The target is a nucleotidyltransferase substrate binding protein of the HI0074 family, from the Bacteroidota/Chlorobiota group.

Target sequence: MENDHKDTRWGQGFANFKKAFGQLEKFVNHGSLNEMEEQGLIKAFEYTYELGWKTLQDLLAHKGYQGITGPKPVIEQCFSDGYIADGKGWARIQKSRNLTSHTYNDKTAREIVIGIKSEYVKLLQDLNLKLEAERSGNQGAIFEGE

Starting minibinder sequence: DEEEEKSRELWLDVLESYKEMGTGAEFFRDILTFRREHPEFKGLTEEDLDELERMVEELEKKEEQ

Folding the sequences together gives this model.
């Protein structure tokens, strides 16, 4: 049974996540990035990640979970439930997200940019596809251990 | 030139999208702050910065309500 009183919350978060992911893709697909554009890429990644895990938090609440808050507990539960297939990849995303406050002009910024382009954008797209399937009513497939 | 025009188009596209979402004020504020501290960076004109500032102000008003 759907919880009609709660489904709009995670659905609204998902709509915002999709839009933020679309902007992240624009930076990724732009090609070579100048320094200002790299800052934009990193910020778009931060924003997309925050919307992603917060949408998952709302989804878990919609499913009846209580007290699962914050990025780490949410990601761990979603890995257990199959909304996230690559737990190690998402741990790398979280580590890079924690480092973004130091990204102005050094090795850290370059490593984060490489990580976003080579790995994280794909993991965020996987989440996008998984949440779209959930919105479309494929809930049984998720519980069957995709 | 062409690279600057492509960069401007990217930024305006992204800014317009967040403006339509009604969220992301922190993103725009961080970008504005960084650009002001680094005026040598290309890809955003003074007109773009003025539009960004206005967008941040509009978003902040909505988020406060």
């Amino acid at each position: 049974m759907e919880n009609d009183h709660k489904d709009t919350r995670w659905g609204q978060g998902f709509a915002n996540f999709k839009k933020a992911f679309g902007q992240l893709e624009k930076f990724v697909n732009h090609g070579s990035l100048n320094e200002m554009e790299e800052q934009g890429l990193i910020k778009a990644f931060e924003y997309t990640y925050e919307l992603g895990w917060k949408t998952l938090q709302d989804l878990l609440a919609h499913k009846g979970y209580q007290g699962i808050t914050g990025p780490k507990p949410v990601i761990e539960q979603c890995f257990s439930d199959g909304y996230i297939a690559d737990g190690k990849g998402w741990a790398r995303i979280q580590k890079s997200r924690n480092l973004t406050s130091h990204t102005y002009n050094d090795k850290t910024a370059r490593e984060i940019v490489i990580g976003i382009k080579s790995e994280y954008v794909k993991l965020l797209q996987d989440l996008n596809l998984k949440l779209e399937a959930e919105r479309s009513g494929n809930q049984g497939a998720i519980f069957e251990g995709e | 030139d062409e690279e600057e025009e492509k960069s401007r188009e990217l930024w305006l596209d992204v800014l317009e999208s967040y403006k339509e979402m009604g969220t992301g004020a922190e993103f725009f504020r961080d970008i504005l702050t960084f650009r002001r501290e680094h005026p040598e960076f290309k890809g955003l004109t003074e007109e773009d910065l003025d539009e960004l500032e206005r967008m941040v102000e509009e978003l902040e008003k909505k988020e406060e309500q």

All structures and effects on binding described here were computed from models of the complex rather than measured.

## Candidate 1: S7H

With S7H in its first helix, the binder was predicted to bind far less strongly than the starting design. Histidine kept serine's hydrogen bond to target E37, and both it and binder W11 gained packing against that glutamate. These contacts did not explain the loss, and S7 stayed.

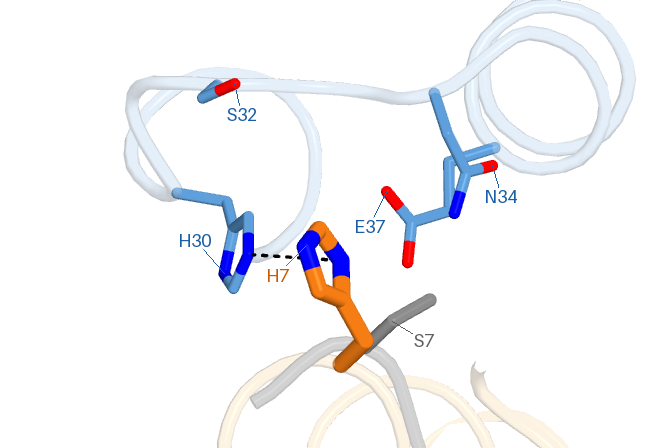
S7H beside target H30, N34 and E37, with the old side chain gray, the new one orange and target residues blue. Only one of the repeated predictions is pictured each time, with dashes for its possible hydrogen bonds; the discussion ignores those that don't recur across predictions.

## Candidate 2: K6R

For the K6R variant, predicted affinity rose. In the first helix, lysine had only grazed target H30, whereas arginine lay against it and hydrogen-bonded to its backbone, probably helped by its broad, donor-rich guanidinium group. Binder W11 also gained contact with target E37. This candidate became the baseline.

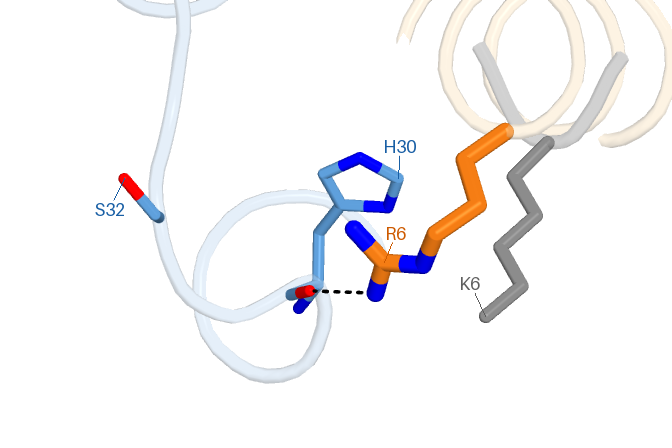
K6R with target H30 and S32.

## Candidate 3: E40D and F41W

Compared with the baseline, the binder carrying E40D and F41W showed a large loss of predicted affinity. In the loop after the second helix, F41 had touched target E35, M36, Q39 and Y104, but tryptophan kept only Q39. Aspartate lost E40's faint contact with target E35, and binder F34 and K42 lost contacts with target M36. The larger ring may have displaced the loop, though neither change was tested alone. Both were dropped.

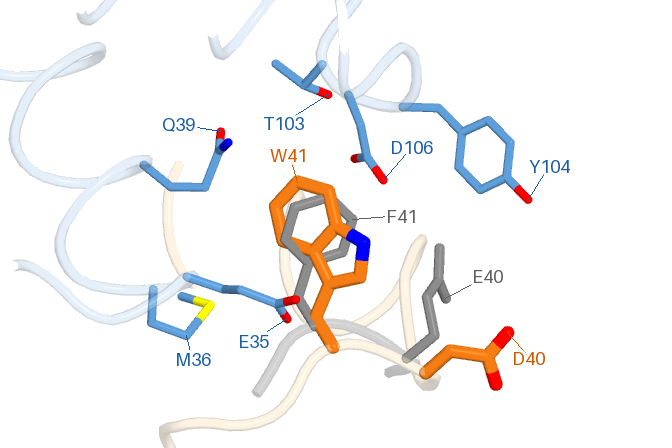
E40D and F41W near target E35, M36, Q39 and Y104.

## Candidate 4: R6Q

Due to R6Q, the modelled interaction was severely undermined. The shorter glutamine scarcely reached target H30, giving up arginine's packing and its hydrogen bond to the backbone. Binder loop residues H38, K42 and F41 also lost contacts. Arginine's reach seemed to matter, and it was retained.

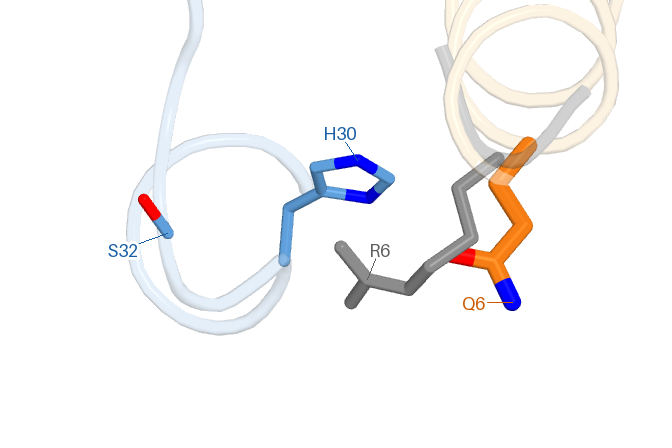
R6Q beside target H30 and S32.

## Candidate 5: F27E

With F27E in the second helix, the binder was expected to bind far more weakly. Its phenylalanine had rested against target F27, G40, K43 and A44, while the variant could not be placed reliably on the target. This largely nonpolar patch probably could not repay the cost of stripping water from a carboxylate. The baseline stood.

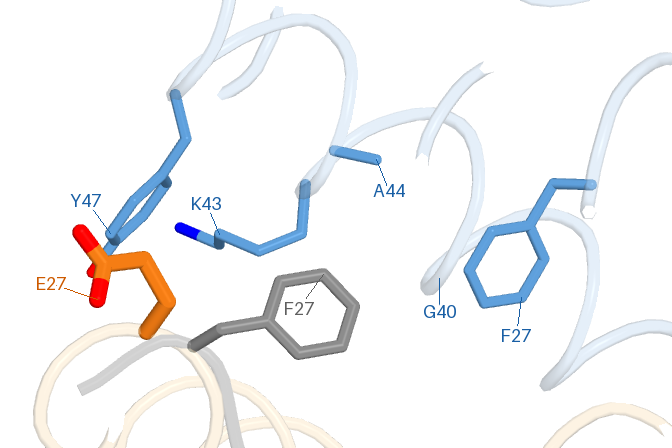
F27E laid onto the baseline's pose, with target F27, G40, K43, A44 and Y47.

## Candidate 6: L10Y and M21W

For the variant with L10Y and M21W, computed affinity fell sharply. In the first helix, L10 had nestled among target K26, F27, H30 and E37. Tyrosine hydrogen-bonded to the backbone of K26 and F27 but no longer packed against K26 or E37. At loop position 21, tryptophan touched target K19 as methionine had. Binder D13 and K42 also lost contacts. Added bulk at either site may have been responsible, and neither change was kept.

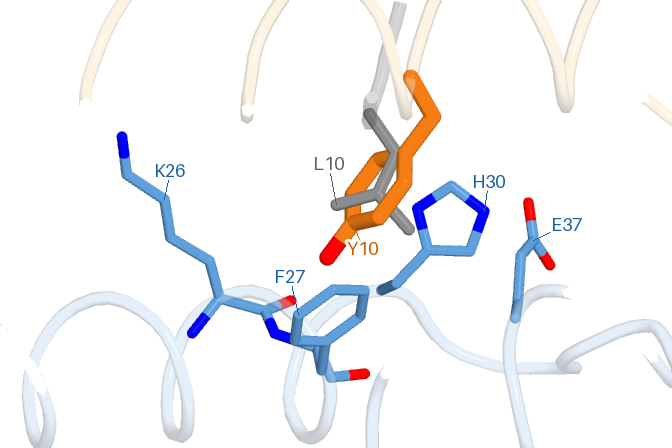
L10Y among target K26, F27, H30 and E37.

## Candidate 7: S7H and I31Q

Against the baseline, the binder carrying S7H and I31Q showed a steep loss of predicted affinity. S7 had hydrogen-bonded to target N34 and E37, and I31, in the second helix, had leaned on target Q39. The variant had no dependable binding arrangement and was discarded. Since S7H had already been damaging in the starting design, the effect of I31Q remained unclear.

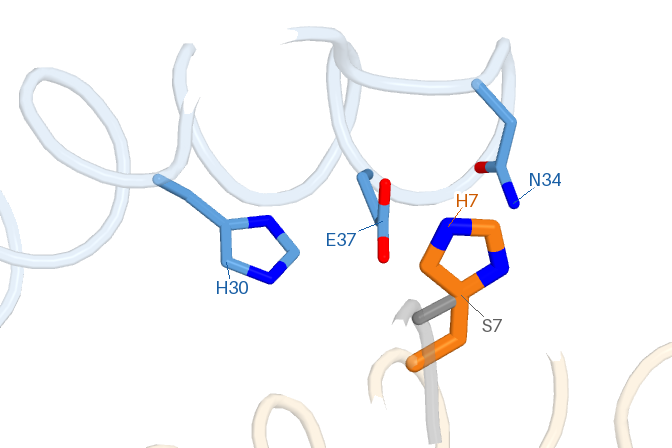
S7H with target H30, N34 and E37.

## Candidate 8: S17G and T45S

With S17G and T45S, the modelled interaction was reinforced. Glycine in the first helix gave up serine's hydrogen bond to target K26 and only brushed Q23 and K26. Loop position 45 had no lasting target contact before or after. Elsewhere, binder R6 gained a hydrogen bond to target H30, and binder M21 reached target A20. The helix may have settled differently, but neither change could be credited alone. Both entered the baseline.

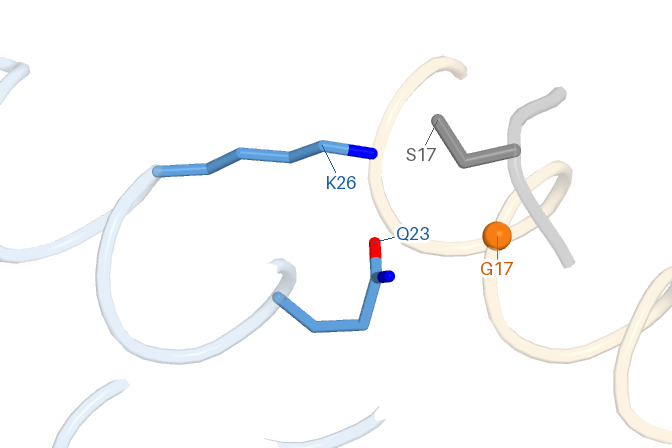
S17G beside target Q23 and K26.

## Candidate 9: F34T

Changed by F34T, the binder was predicted to bind about as strongly as before. Threonine in the second helix kept phenylalanine's packing against target M36 and Q39 but lost Y104, and binder S7 lost its hydrogen bond to target N34. An aromatic ring thus appeared dispensable here, although without a gain the baseline kept F34.

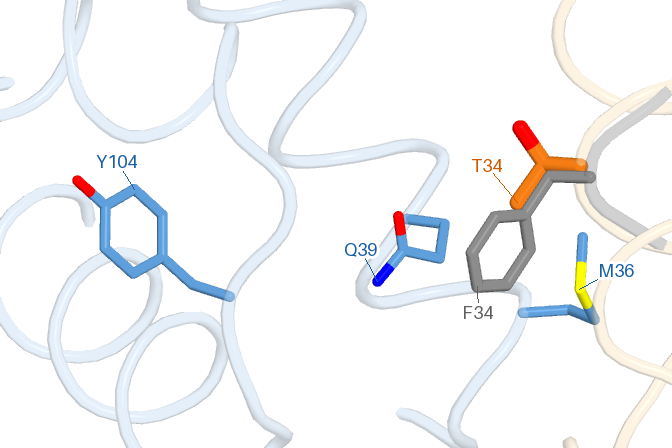
F34T with target M36, Q39 and Y104.

## Candidate 10: F41K

For the F41K variant, predicted affinity climbed above the baseline's. Phenylalanine had lain against target E35, M36 and Y104. Lysine kept the E35 contact, hydrogen-bonded to the backbone of Y104 and formed a salt bridge with target D106. A flexible, positive side chain apparently suited this acidic neighborhood, even though binder S7 lost its bond to target N34. F41K was carried forward.

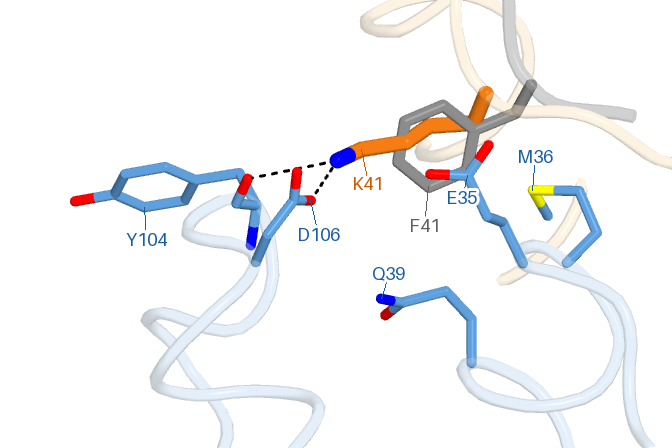
F41K among target E35, M36, Y104 and D106.

## Candidate 11: F34N

Relative to the baseline, the binder carrying F34N showed a large loss of computed affinity. Phenylalanine had touched target M36, Q39, T103 and Y104, and asparagine held none of them. Binder F27 and K42 lost contacts too, while Y18 and I31 gained some. Threonine had been tolerated here, perhaps because its methyl group preserved packing that the more polar amide could not. F34 stayed.

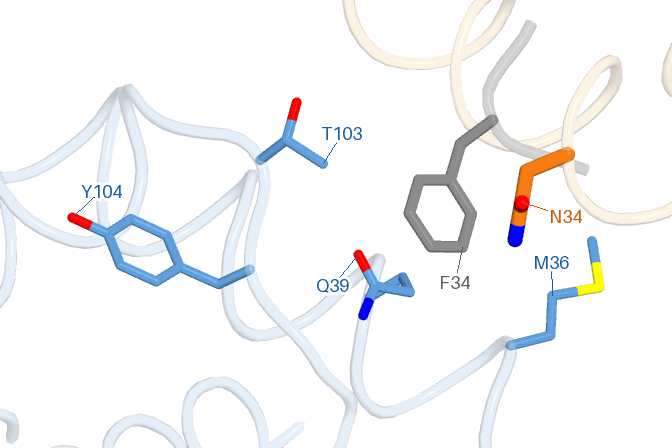
F34N near target M36, Q39, T103 and Y104.

## Candidate 12: R6Y and R35Y

Due to R6Y and R35Y, the predicted interaction was greatly weakened. Y6 still rested on target H30 but lacked arginine's hydrogen bond to its backbone. In the second helix, Y35 touched target M36 as R35 had. Binder F27 and K42 also lost contacts. The missing bond echoed R6Q, but R35Y or the removal of positive charge could also have contributed. The pair was rejected.

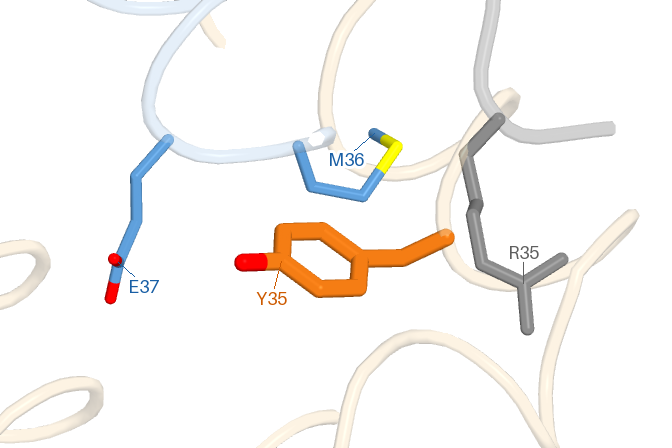
R35Y beside target M36 and E37.

## Candidate 13: L10N and R35H

Given L10N and R35H, the binder was expected to bind much less strongly. Asparagine hydrogen-bonded to target H30 and E37 but kept only H30 among leucine's packing partners, while H35 maintained contact with target M36. Binder R6 traded its bond to the target H30 backbone for a salt bridge with E37. New polar contacts seemingly could not replace leucine's nonpolar fit, though R35H may have shared the blame. Neither change was adopted.

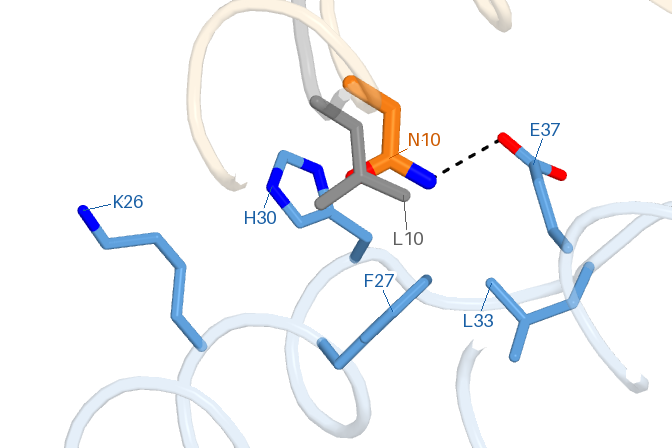
L10N among target K26, F27, H30 and E37.

## Candidate 14: M21I and G22P

For the variant with M21I and G22P, modelled affinity rose. In the loop between the first two helices, isoleucine kept methionine's contacts with target N16, K19 and A20. Proline met N16, where glycine had made no stable contact, and binder E20 gained packing and a backbone hydrogen bond with target K19. The less flexible residues may together have steadied the loop. Both joined the baseline.

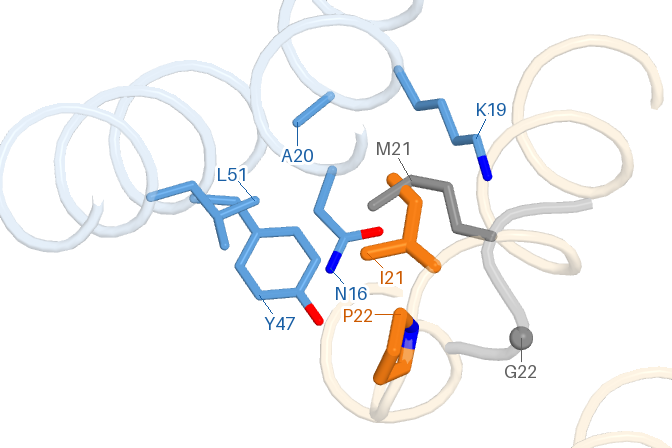
M21I and G22P with target N16, K19 and A20.

## Candidate 15: G24N and F27W

Compared with the baseline, the binder carrying G24N and F27W showed a heavy loss of predicted affinity. In the second helix, tryptophan kept target K43 and reached Y47 but abandoned target F27, G40 and A44. N24 only skimmed Y47, where glycine had had no firm contact. Binder K41 also lost its bond to target Y104. The indole may have been too large for phenylalanine's site, though its effect was not isolated. The baseline was unchanged.

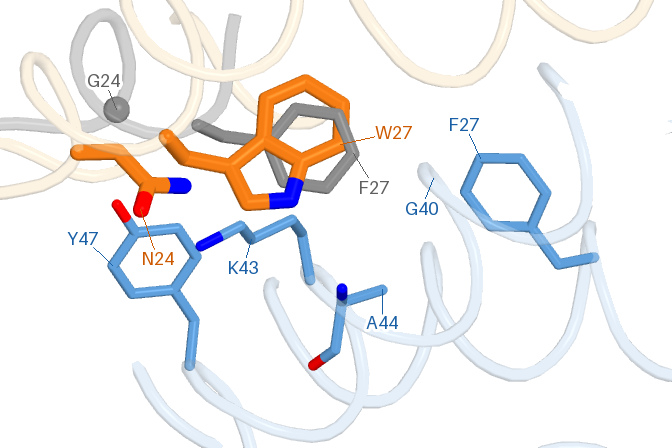
G24N and F27W near target F27, G40, K43, A44 and Y47.

## Candidate 16: D13S and V14Q

Through D13S and V14Q, the computed interaction was badly undermined. In the first helix, D13 had formed a salt bridge with target K26, and V14 had packed against target K26 and F27. Modelling gave no trustworthy placement for the variant. Removing the charge, making a nonpolar contact polar, or both could have accounted for this, and the changes were discarded.

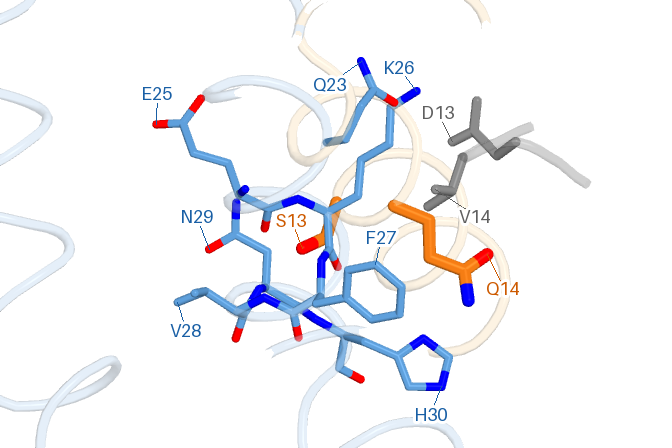
D13S and V14Q laid onto the baseline's pose, with target Q23, K26 and F27.

## Candidate 17: S7N and G24V

With S7N and G24V, the binder was predicted to bind far less tightly. Asparagine exchanged serine's hydrogen bond to target E37 for one to H30, while packing against E37. Valine added only a glancing contact with target Y47, and binder E20 and P22 lost hold of target K19 and N16, respectively. Enlarging either small residue may have shifted the binder, and neither change was kept.

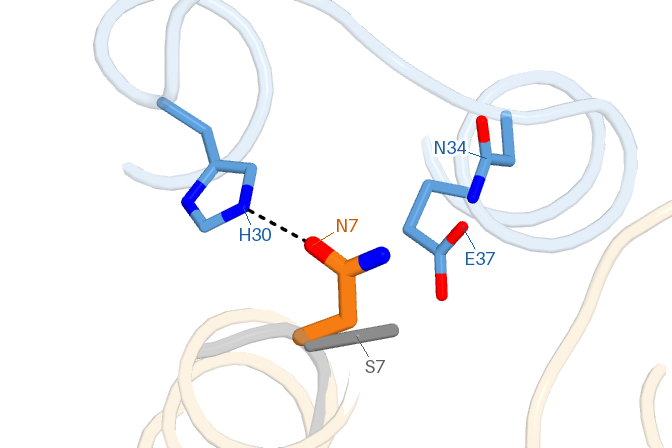
S7N beside target H30, N34 and E37.

## Candidate 18: E26K and L49V

For the variant with E26K and L49V, predicted affinity stayed roughly level. Neither E26 in the binder's second helix nor L49 in its third had engaged the target consistently. Lysine only just reached target Y47 and valine made no lasting contact, which plausibly explained the indifference. The baseline was retained.

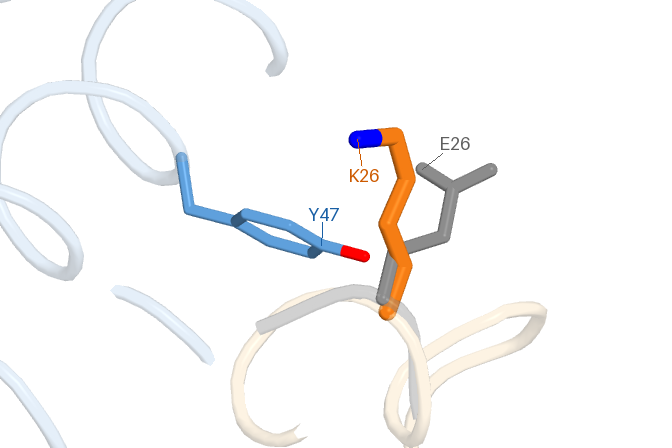
E26K near target Y47.

## What the predictions favored

The best design was candidate 14, which carried K6R, S17G, M21I, G22P, F41K and T45S. Its interface was modelled with confidence, and it was predicted to bind far more strongly than the starting design.

Final sequence: DEEEERSRELWLDVLEGYKEIPTGAEFFRDILTFRREHPEKKGLSEEDLDELERMVEELEKKEEQ

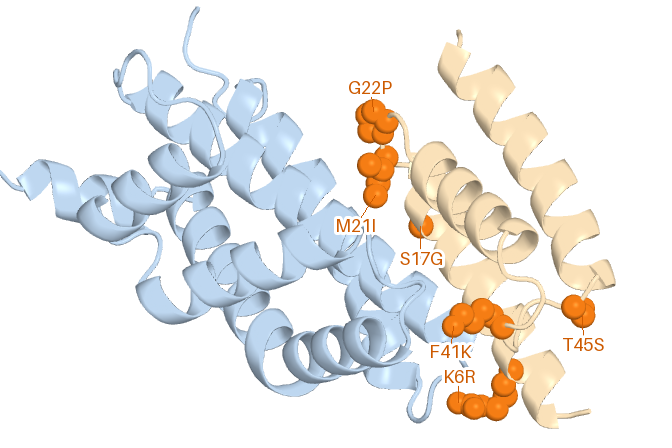
The final complex, with the target pale blue, the binder pale orange and side chains that differ from the start shown as orange spheres.

The predictions favored a nonpolar center, with binder L10, W11, V14 and F27 gathered around target F27. Leucine at 10 and phenylalanine at 27 fared better than candidates with larger or more polar replacements, although only F27E was tested alone. Binder position 34 appeared to need packing against target M36 and Q39, which either phenylalanine or threonine supplied.

Around that center, the models preferred arginine at 6 to reach the backbone of target H30, a small serine at 7 for target E37, and lysine at 41 for target Y104 and D106. The best design also kept salt bridges from binder D13 and D30 to target K26 and K43, and set the I21 and P22 loop against target N16, K19 and A20.

The predictions argued against a negative charge at binder position 27, asparagine at 34, glutamine at 6 and added bulk at 7. From paired changes only, they also cautioned against enlarging G24 or placing tryptophan at 41. Extra hydrogen bonds were no assurance of better predicted binding when existing packing was lost.